Reshaping a minibinder against a retrotransposon gag family protein

The target is a retrotransposon gag family protein from Enterobacter hormaechei.

Target sequence: EIKHSTIQMLPKFHGLERENPYDHLTEFEGICNTIRIQGFTPDALKMFLFTFSLKDKAKHWINFLRVPVLISTWEELQKKFLARFYSIGKTTQMRHAITHFSQKEGESFYEAWERMKELLRLCPHHDIATWQIVQAFFQGLGDRDK

Starting binder sequence: DEPVRELMRALRRFIRALRSGDDRGIVAAAREIKSIFRRYGDSDAFRKSPRLQRLFDEVLEALWEFSELARRRRRR

Co-folded model of the target and the binder:
Amino acid sequence: EIKHSTIQMLPKFHGLERENPYDHLTEFEGICNTIRIQGFTPDALKMFLFTFSLKDKAKHWINFLRVPVLISTWEELQKKFLARFYSIGKTTQMRHAITHFSQKEGESFYEAWERMKELLRLCPHHDIATWQIVQAFFQGLGDRDK
Amino acid sequence: DEPVRELMRALRRFIRALRSGDDRGIVAAAREIKSIFRRYGDSDAFRKSPRLQRLFDEVLEALWEFSELARRRRRR
Repeated sequence: EIKHSTIQMLPKFHGLERENPYDHLTEFEGICNTIRIQGFTPDALKMFLFTFSLKDKAKHWINFLRVPVLISTWEELQKKFLARFYSIGKTTQMRHAITHFSQKEGESFYEAWERMKELLRLCPHHDIATWQIVQAFFQGLGDRDK
Repeated sequence: DEPVRELMRALRRFIRALRSGDDRGIVAAAREIKSIFRRYGDSDAFRKSPRLQRLFDEVLEALWEFSELARRRRRR
């Protein structure tokens, strides 16, 4: 029932740092939404076809997951895919959060530093110099004590 | 260079306050450091001072030590 030409239409995602997994999902779903195959719900079709849209590192990853035995819904598969490959976008978000750090209202000095530590831990490849981290932290502190 | 010396003095006060558990001193030194950065920004003099760069490393180390000790005290 699934034609070779259908598979050829799918976008390709390799797992490279420059690739955006959200863009891949959007394009993939757009194509799947134009396809009608008897015996497939829309989500079942996406579950079946998604593997064919992955190459290289991403193909290895999906083959390792034992779909559908361990992952039975499209929503769950999407979440796993984003958790695995969203790191490029997450790294950019974390670098921005570090360099634009701001103490929250009601947050103590100790709590602010704990939150900065967590940001640094979650982004080990931030490439932010020590002086920039120090500057961002102190400039981000509020005007109130604690 | 005066901006570098001013920042180094403030950073050293901050480190001493952290290590002695002087909460008021910590806040006071942190405010001073914030003010210095606000006034001078990211001056090239700061980047060119090896002593200041080592002191930035020490500040981060002291902060890491401080949070571990404070966490143990507050969580016990």

All structures and effects described here are computed predictions, and none has been measured in the laboratory.

The first variant carries A30R, F37L, L60V and A70I, and is predicted to be neutral relative to the starting design, which remains the baseline. In the binder's second helix, Arg30 reaches beyond alanine's contact with target Phe138 and hydrogen-bonds to the target backbone at Arg144 and Lys146. Meanwhile, the smaller Leu37 loses target Val134 and Phe138, and Val60 also loses Val134. The gains and losses may cancel.

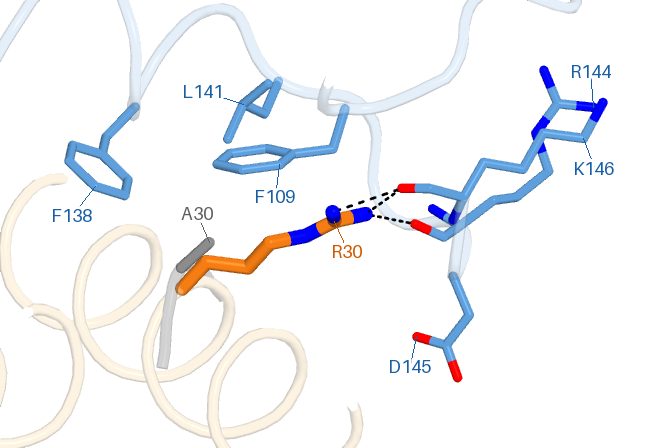
A30R is shown near target Phe109, Phe138, Arg144 and Lys146, with the old side chain gray, the new one orange and target residues blue. Here and below, any dashes link polar atoms that lie close in one sampled model; the text follows the consensus of the predictions, so the two can differ.

With P3A, E61R, S67P and L69P, predicted binding is essentially unchanged. Binder positions 3 and 61 make no lasting contact with the target. In the fourth helix, Pro67 gives up serine's hydrogen bond to target Lys117, while Pro69 picks up target Tyr110. Proline usually disrupts helices, so this result suggests that the far end of this helix is forgiving.

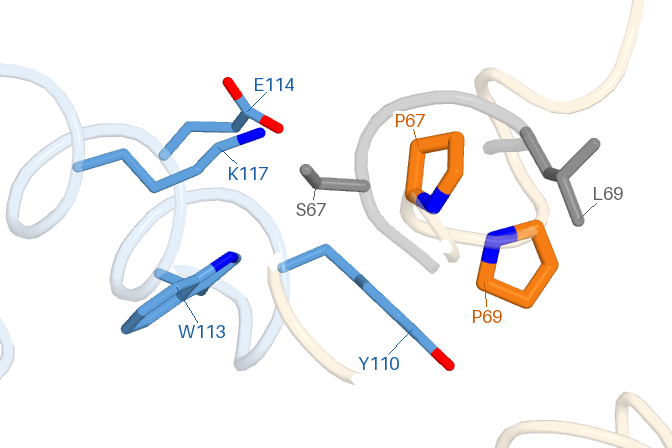
S67P and L69P are shown beside target Tyr110, Trp113, Glu114 and Lys117.

Combining I26L, F56W, L60V and F66H is predicted to impair binding. The binder's Phe56, in the fourth helix, rests against target Trp131 and Val134. Tryptophan keeps these partners and adds Thr130, but one turn along, Val60 only grazes the surface that leucine covered. His66 trades target Phe109 for Tyr110. Since L60V was tolerated earlier, it is unlikely to be the whole explanation.

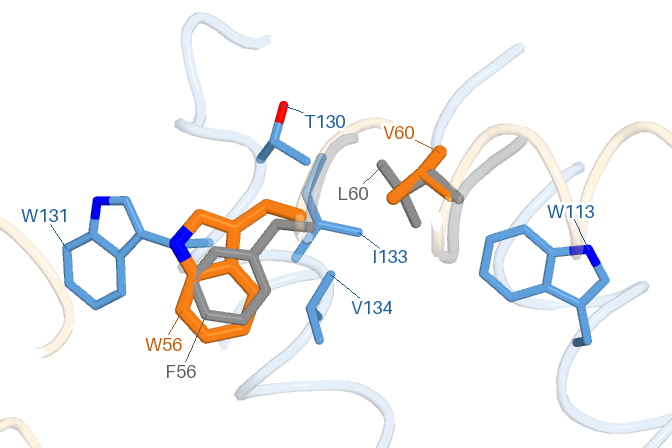
F56W and L60V are shown with target Trp113, Thr130, Trp131, Ile133 and Val134.

The variant with R31D, F56W, E68Q and R71F is expected to be a weaker binder. Reversing the charge at binder position 31 removes a salt bridge to target Asp145, and the neutral Gln68 loses another to target Lys117. Trp56 again touches more of the target without an overall benefit. Either its bulk or the lost charge pairs could be responsible.

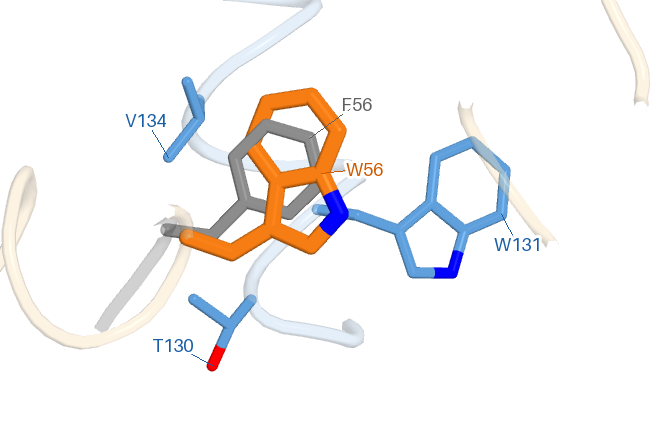
F56W is shown against target Thr130, Trp131 and Val134.

Together, I33L, W64Y and S67G are predicted to be neutral. The binder's Leu33 meets target Phe138 as isoleucine did, and Tyr64 still offers an aromatic ring to target Trp113 and Lys117. Gly67 has no hydroxyl with which to hydrogen-bond to Lys117, a second sign that this bond is dispensable.

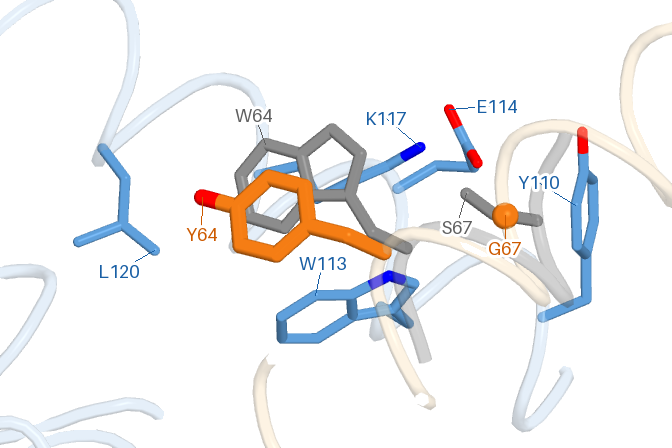
W64Y and S67G are shown near target Tyr110, Trp113, Glu114, Lys117 and Leu120.

A variant bearing I33F, F66P and E68K is predicted to bind about as well as the baseline. The larger Phe33 adds target Gln135 to its contact with Phe138, although binder Ala30 and Phe37 lose their hold on that ring. Pro66 leaves target Phe109, and Lys68 cannot pair with target Lys117. New contacts, including binder Leu18 against Phe109, may compensate.

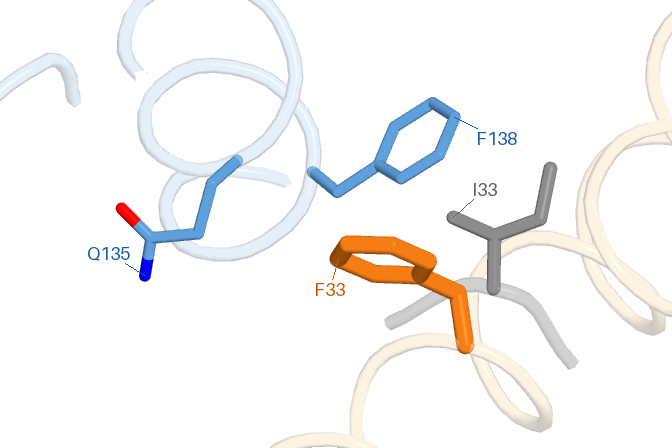
I33F is shown beside target Gln135 and Phe138.

The swaps D42E, E68D and A70L leave predicted binding much as it was. In a binder loop, Glu42 lies against target Trp131 just as aspartate did, and Leu70 retains alanine's contact with target Tyr110. The shorter Asp68 no longer reaches target Lys117, which again suggests that this salt bridge contributes little.

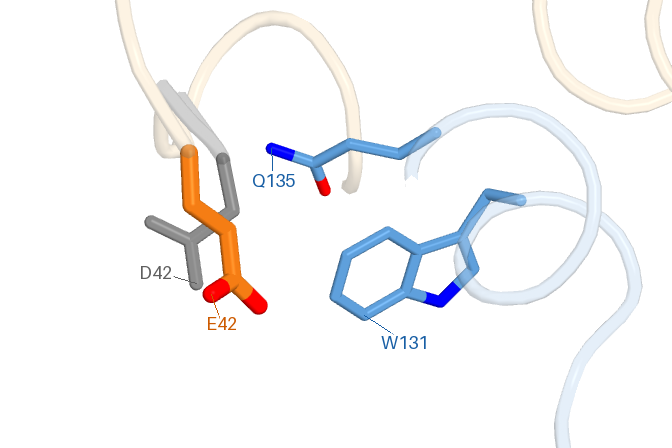
D42E is shown with target Trp131 and Gln135.

Introducing F14N, I26L, F37L and R47L is predicted to have little effect. In the binder's first helix, the polar Asn14 loses target Phe109, while in the second, Leu37 keeps only target Gln139, to which it adds a backbone hydrogen bond. In the third helix, Leu47 lies against target Trp131 and Gln135, and binder Asp44 and Lys48 also meet Trp131. Fuller packing around this tryptophan may offset the loss of the phenyl rings.

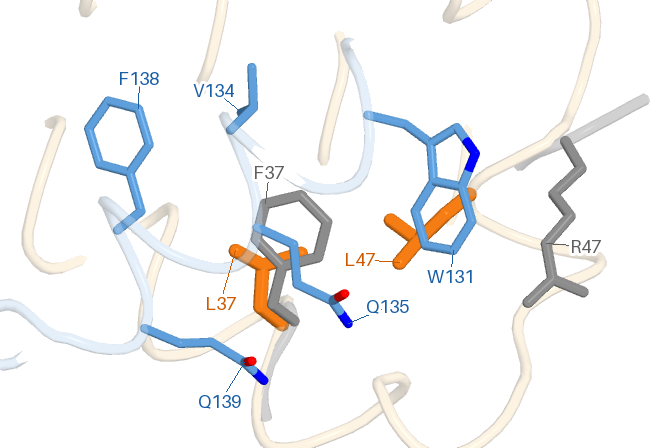
F37L and R47L are shown with target Trp131, Val134, Gln135, Phe138 and Gln139.

Combining V27Q, R47I, D57T and A70E is predicted to improve binding. Ile47 replaces a flexible, charged side chain with a compact hydrophobic one, which plausibly suits the ring of target Trp131. Gln27 leaves target Asp145 and just brushes Phe109, while Thr57 loses a hydrogen bond to target Thr130. Glu70 stays against target Tyr110, now joined by binder Phe66. These contacts do not clearly explain the gain, and no swap can be credited alone. All four are carried into the new baseline.

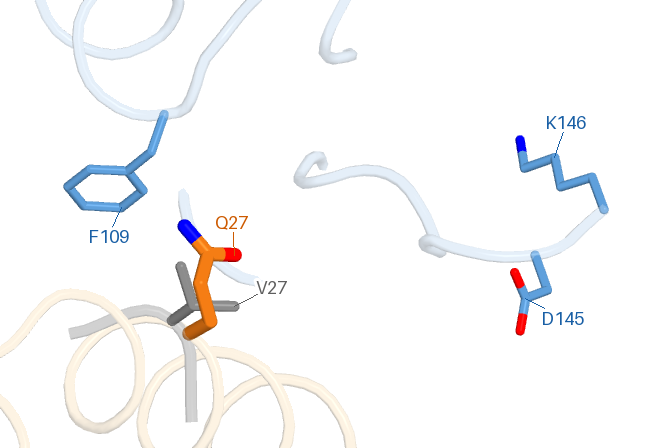
V27Q is shown near target Phe109, Asp145 and Lys146.

On this baseline, the variant with I26M, D42G, L63A and F66R is predicted to bind far worse. The binder's Leu63, in the fourth helix, sits among the aromatic rings of target Phe109, Trp113 and Phe137. Alanine reaches only Trp113, probably leaving a hydrophobic gap. Arg66 hydrogen-bonds to target Tyr110 but also abandons Phe109, and Gly42 loses target Trp131, so the damage may have several sources.

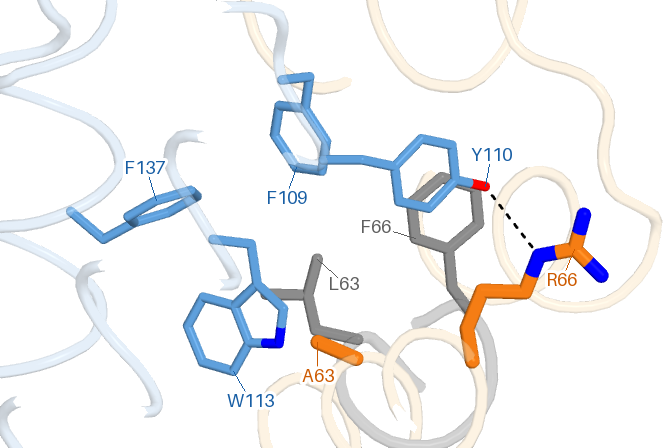
L63A and F66R are shown with target Phe109, Tyr110, Trp113 and Phe137.

The set F56L, L63D and F66M is predicted to be strongly deleterious. Asp63 loses all of leucine's aromatic partners and only skims target Lys117. A carboxylate is costly to remove from water, making it a likely mismatch for this nonpolar patch. In addition, Met66 loses contact with the target, while Leu56 still meets target Trp131 and Val134 but without an aromatic face.

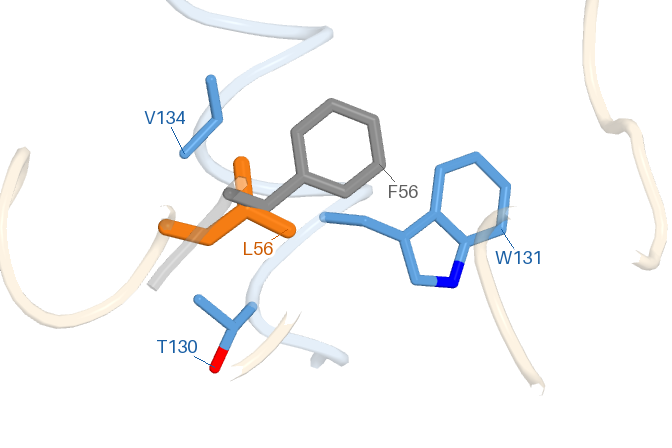
F56L is shown against target Thr130, Trp131 and Val134.

With F14L, I47R and F66Y, the design is expected to be an equally good binder, and the baseline stays. Leu14 keeps target Phe138 but loses Phe109, whereas Tyr66 preserves the ring contacts with target Phe109 and Tyr110. Arginine returns to binder position 47 and still rests on target Trp131, a caution against attributing the earlier gain to isoleucine alone.

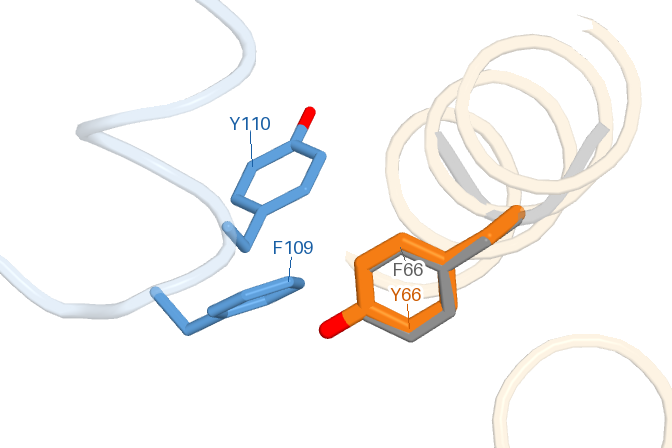
F66Y is shown beside target Phe109 and Tyr110.

The swaps F56V, F66L and R71Q are predicted to impair binding. Val56 still touches target Trp131 and Val134, but the packing around it shifts: binder Ile47 loses Trp131, and binder Phe37 moves from Val134 to Trp131. Leu66 and Gln71 have no lasting target contact. Because proline was tolerated at position 66 despite losing contact, the smaller side chain at 56 is the likelier cause.

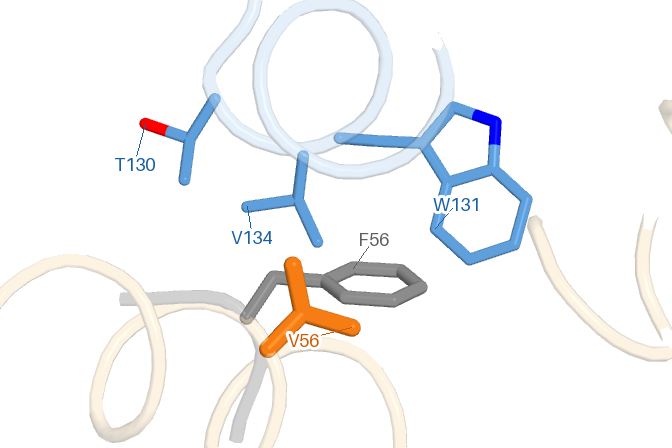
F56V is shown with target Thr130, Trp131 and Val134.

A variant carrying F56S, L63Y and W64Y is expected to be a much weaker binder. Tyr63 keeps target Trp113 and Phe137 but loses Phe109 and the backbone hydrogen bond to Trp113, suggesting that a large, polar-tipped ring fits poorly here. The small Ser56 stays in contact, though binder Phe37 again shifts away from target Val134. Tyr64, tolerated earlier, now retains only target Lys117.

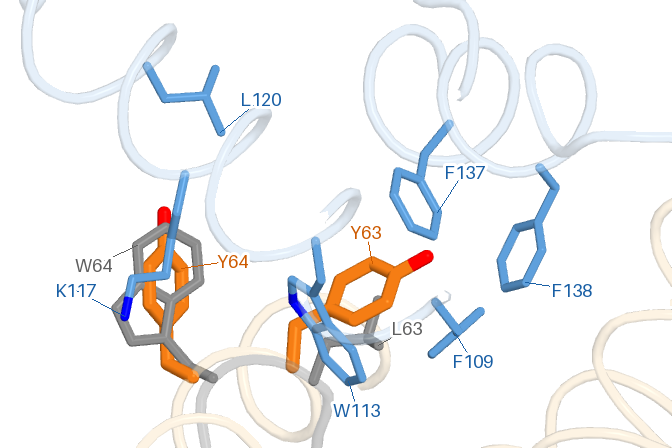
L63Y and W64Y are shown among target Phe109, Trp113, Lys117, Leu120, Phe137 and Phe138.

Introducing Q27L, G41K and R74H is predicted to be neutral. Leu27 settles against target Phe109, Asp145 and Lys146, and binder Arg31 regains its salt bridge to Asp145. In exchange, Lys41 loses the loop's backbone hydrogen bond to target Gln135, and His74 no longer reaches target Tyr110. These changes at the edges of the interface appear to balance.

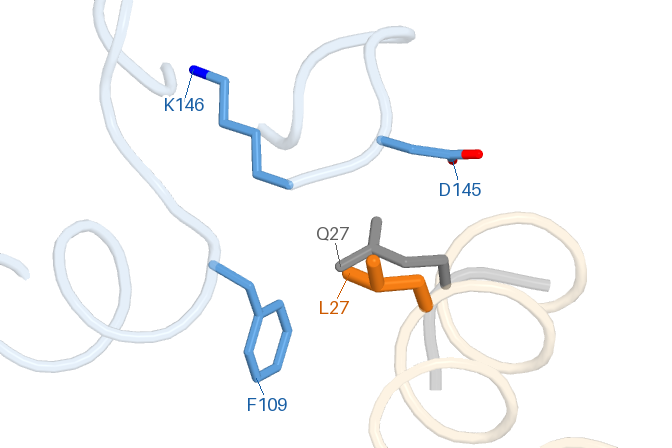
Q27L is shown near target Phe109, Asp145 and Lys146.

Together, F37H, L60V and L63F are predicted to impair binding severely. Phe63 keeps leucine's aromatic partners but loses the backbone hydrogen bond to target Trp113. Nearby, Val60 loses Trp113 and only grazes target Thr130 and Val134, while the more polar His37 retains just target Gln135. The hydrophobic center seems to loosen at several points, so the phenylalanine cannot be blamed alone.

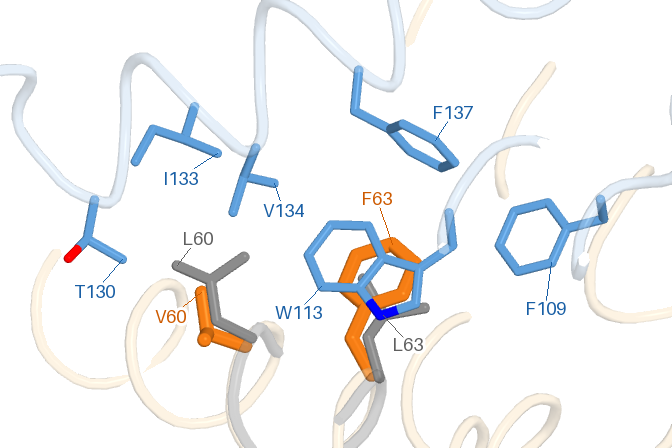
L63F and L60V are shown with target Phe109, Trp113, Thr130, Ile133, Val134 and Phe137.

The set W64Y, F66Y and S67G is predicted to be beneficial. Tyr64 keeps target Trp113 and Lys117 while losing Leu120, and Tyr66 keeps target Phe109 and Tyr110. Gly67 exchanges the hydrogen bond to Lys117 for light contacts along the target helix. Smaller side chains at 64 and 67 may let the helices settle together, but the contacts do not establish this. Each swap appeared earlier in a neutral variant, so context seems to matter. All three join the baseline.

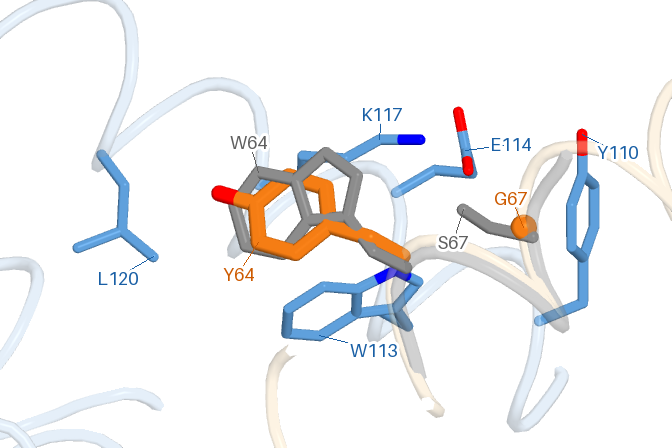
W64Y and S67G are shown beside target Tyr110, Trp113, Glu114, Lys117 and Leu120.

The best design overall therefore carries V27Q, R47I, D57T, W64Y, F66Y, S67G and A70E. It is predicted to bind better than the starting design, and its interface is modelled with confidence.

Final binder sequence: DEPVRELMRALRRFIRALRSGDDRGIQAAAREIKSIFRRYGDSDAFIKSPRLQRLFTEVLEALYEYGELERRRRRR

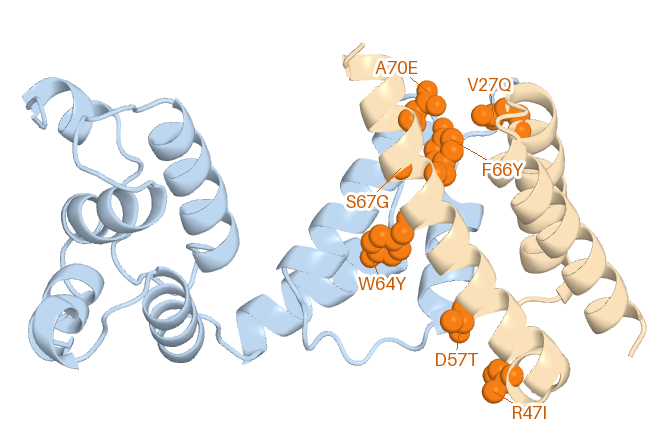
The whole final complex is shown with the target pale blue, the binder pale orange and the side chains that differ from the start as orange spheres.

For this target, the predictions favor a binder that covers the hydrophobic surface formed by Phe109, Trp113, Trp131, Val134, Phe137 and Phe138 with side chains of closely matched size. The clearest preferences on the binder are leucine at 63, among the target's aromatic rings, and phenylalanine at 56, against target Trp131 and Val134. Every variant that replaces either is predicted to bind worse, and far worse whenever Leu63 changes, although other swaps always come along. Binder Phe37 and Leu60 complete this center, and smaller hydrophobic residues there are tolerated only in some combinations.

Around the center, the favored design places isoleucine at 47 against target Trp131, tyrosines at 64 and 66 against target Trp113 and Tyr110 respectively, and glycine at 67. It also keeps the positive Arg31 and Lys34 opposite target Asp145 and Asp143, whereas polar bonds from binder positions 67 and 68 to target Lys117 appear optional. The predictions argue against shrinking, enlarging or charging the side chain at 63, against resizing the one at 56, and against weakening several central hydrophobic contacts at once.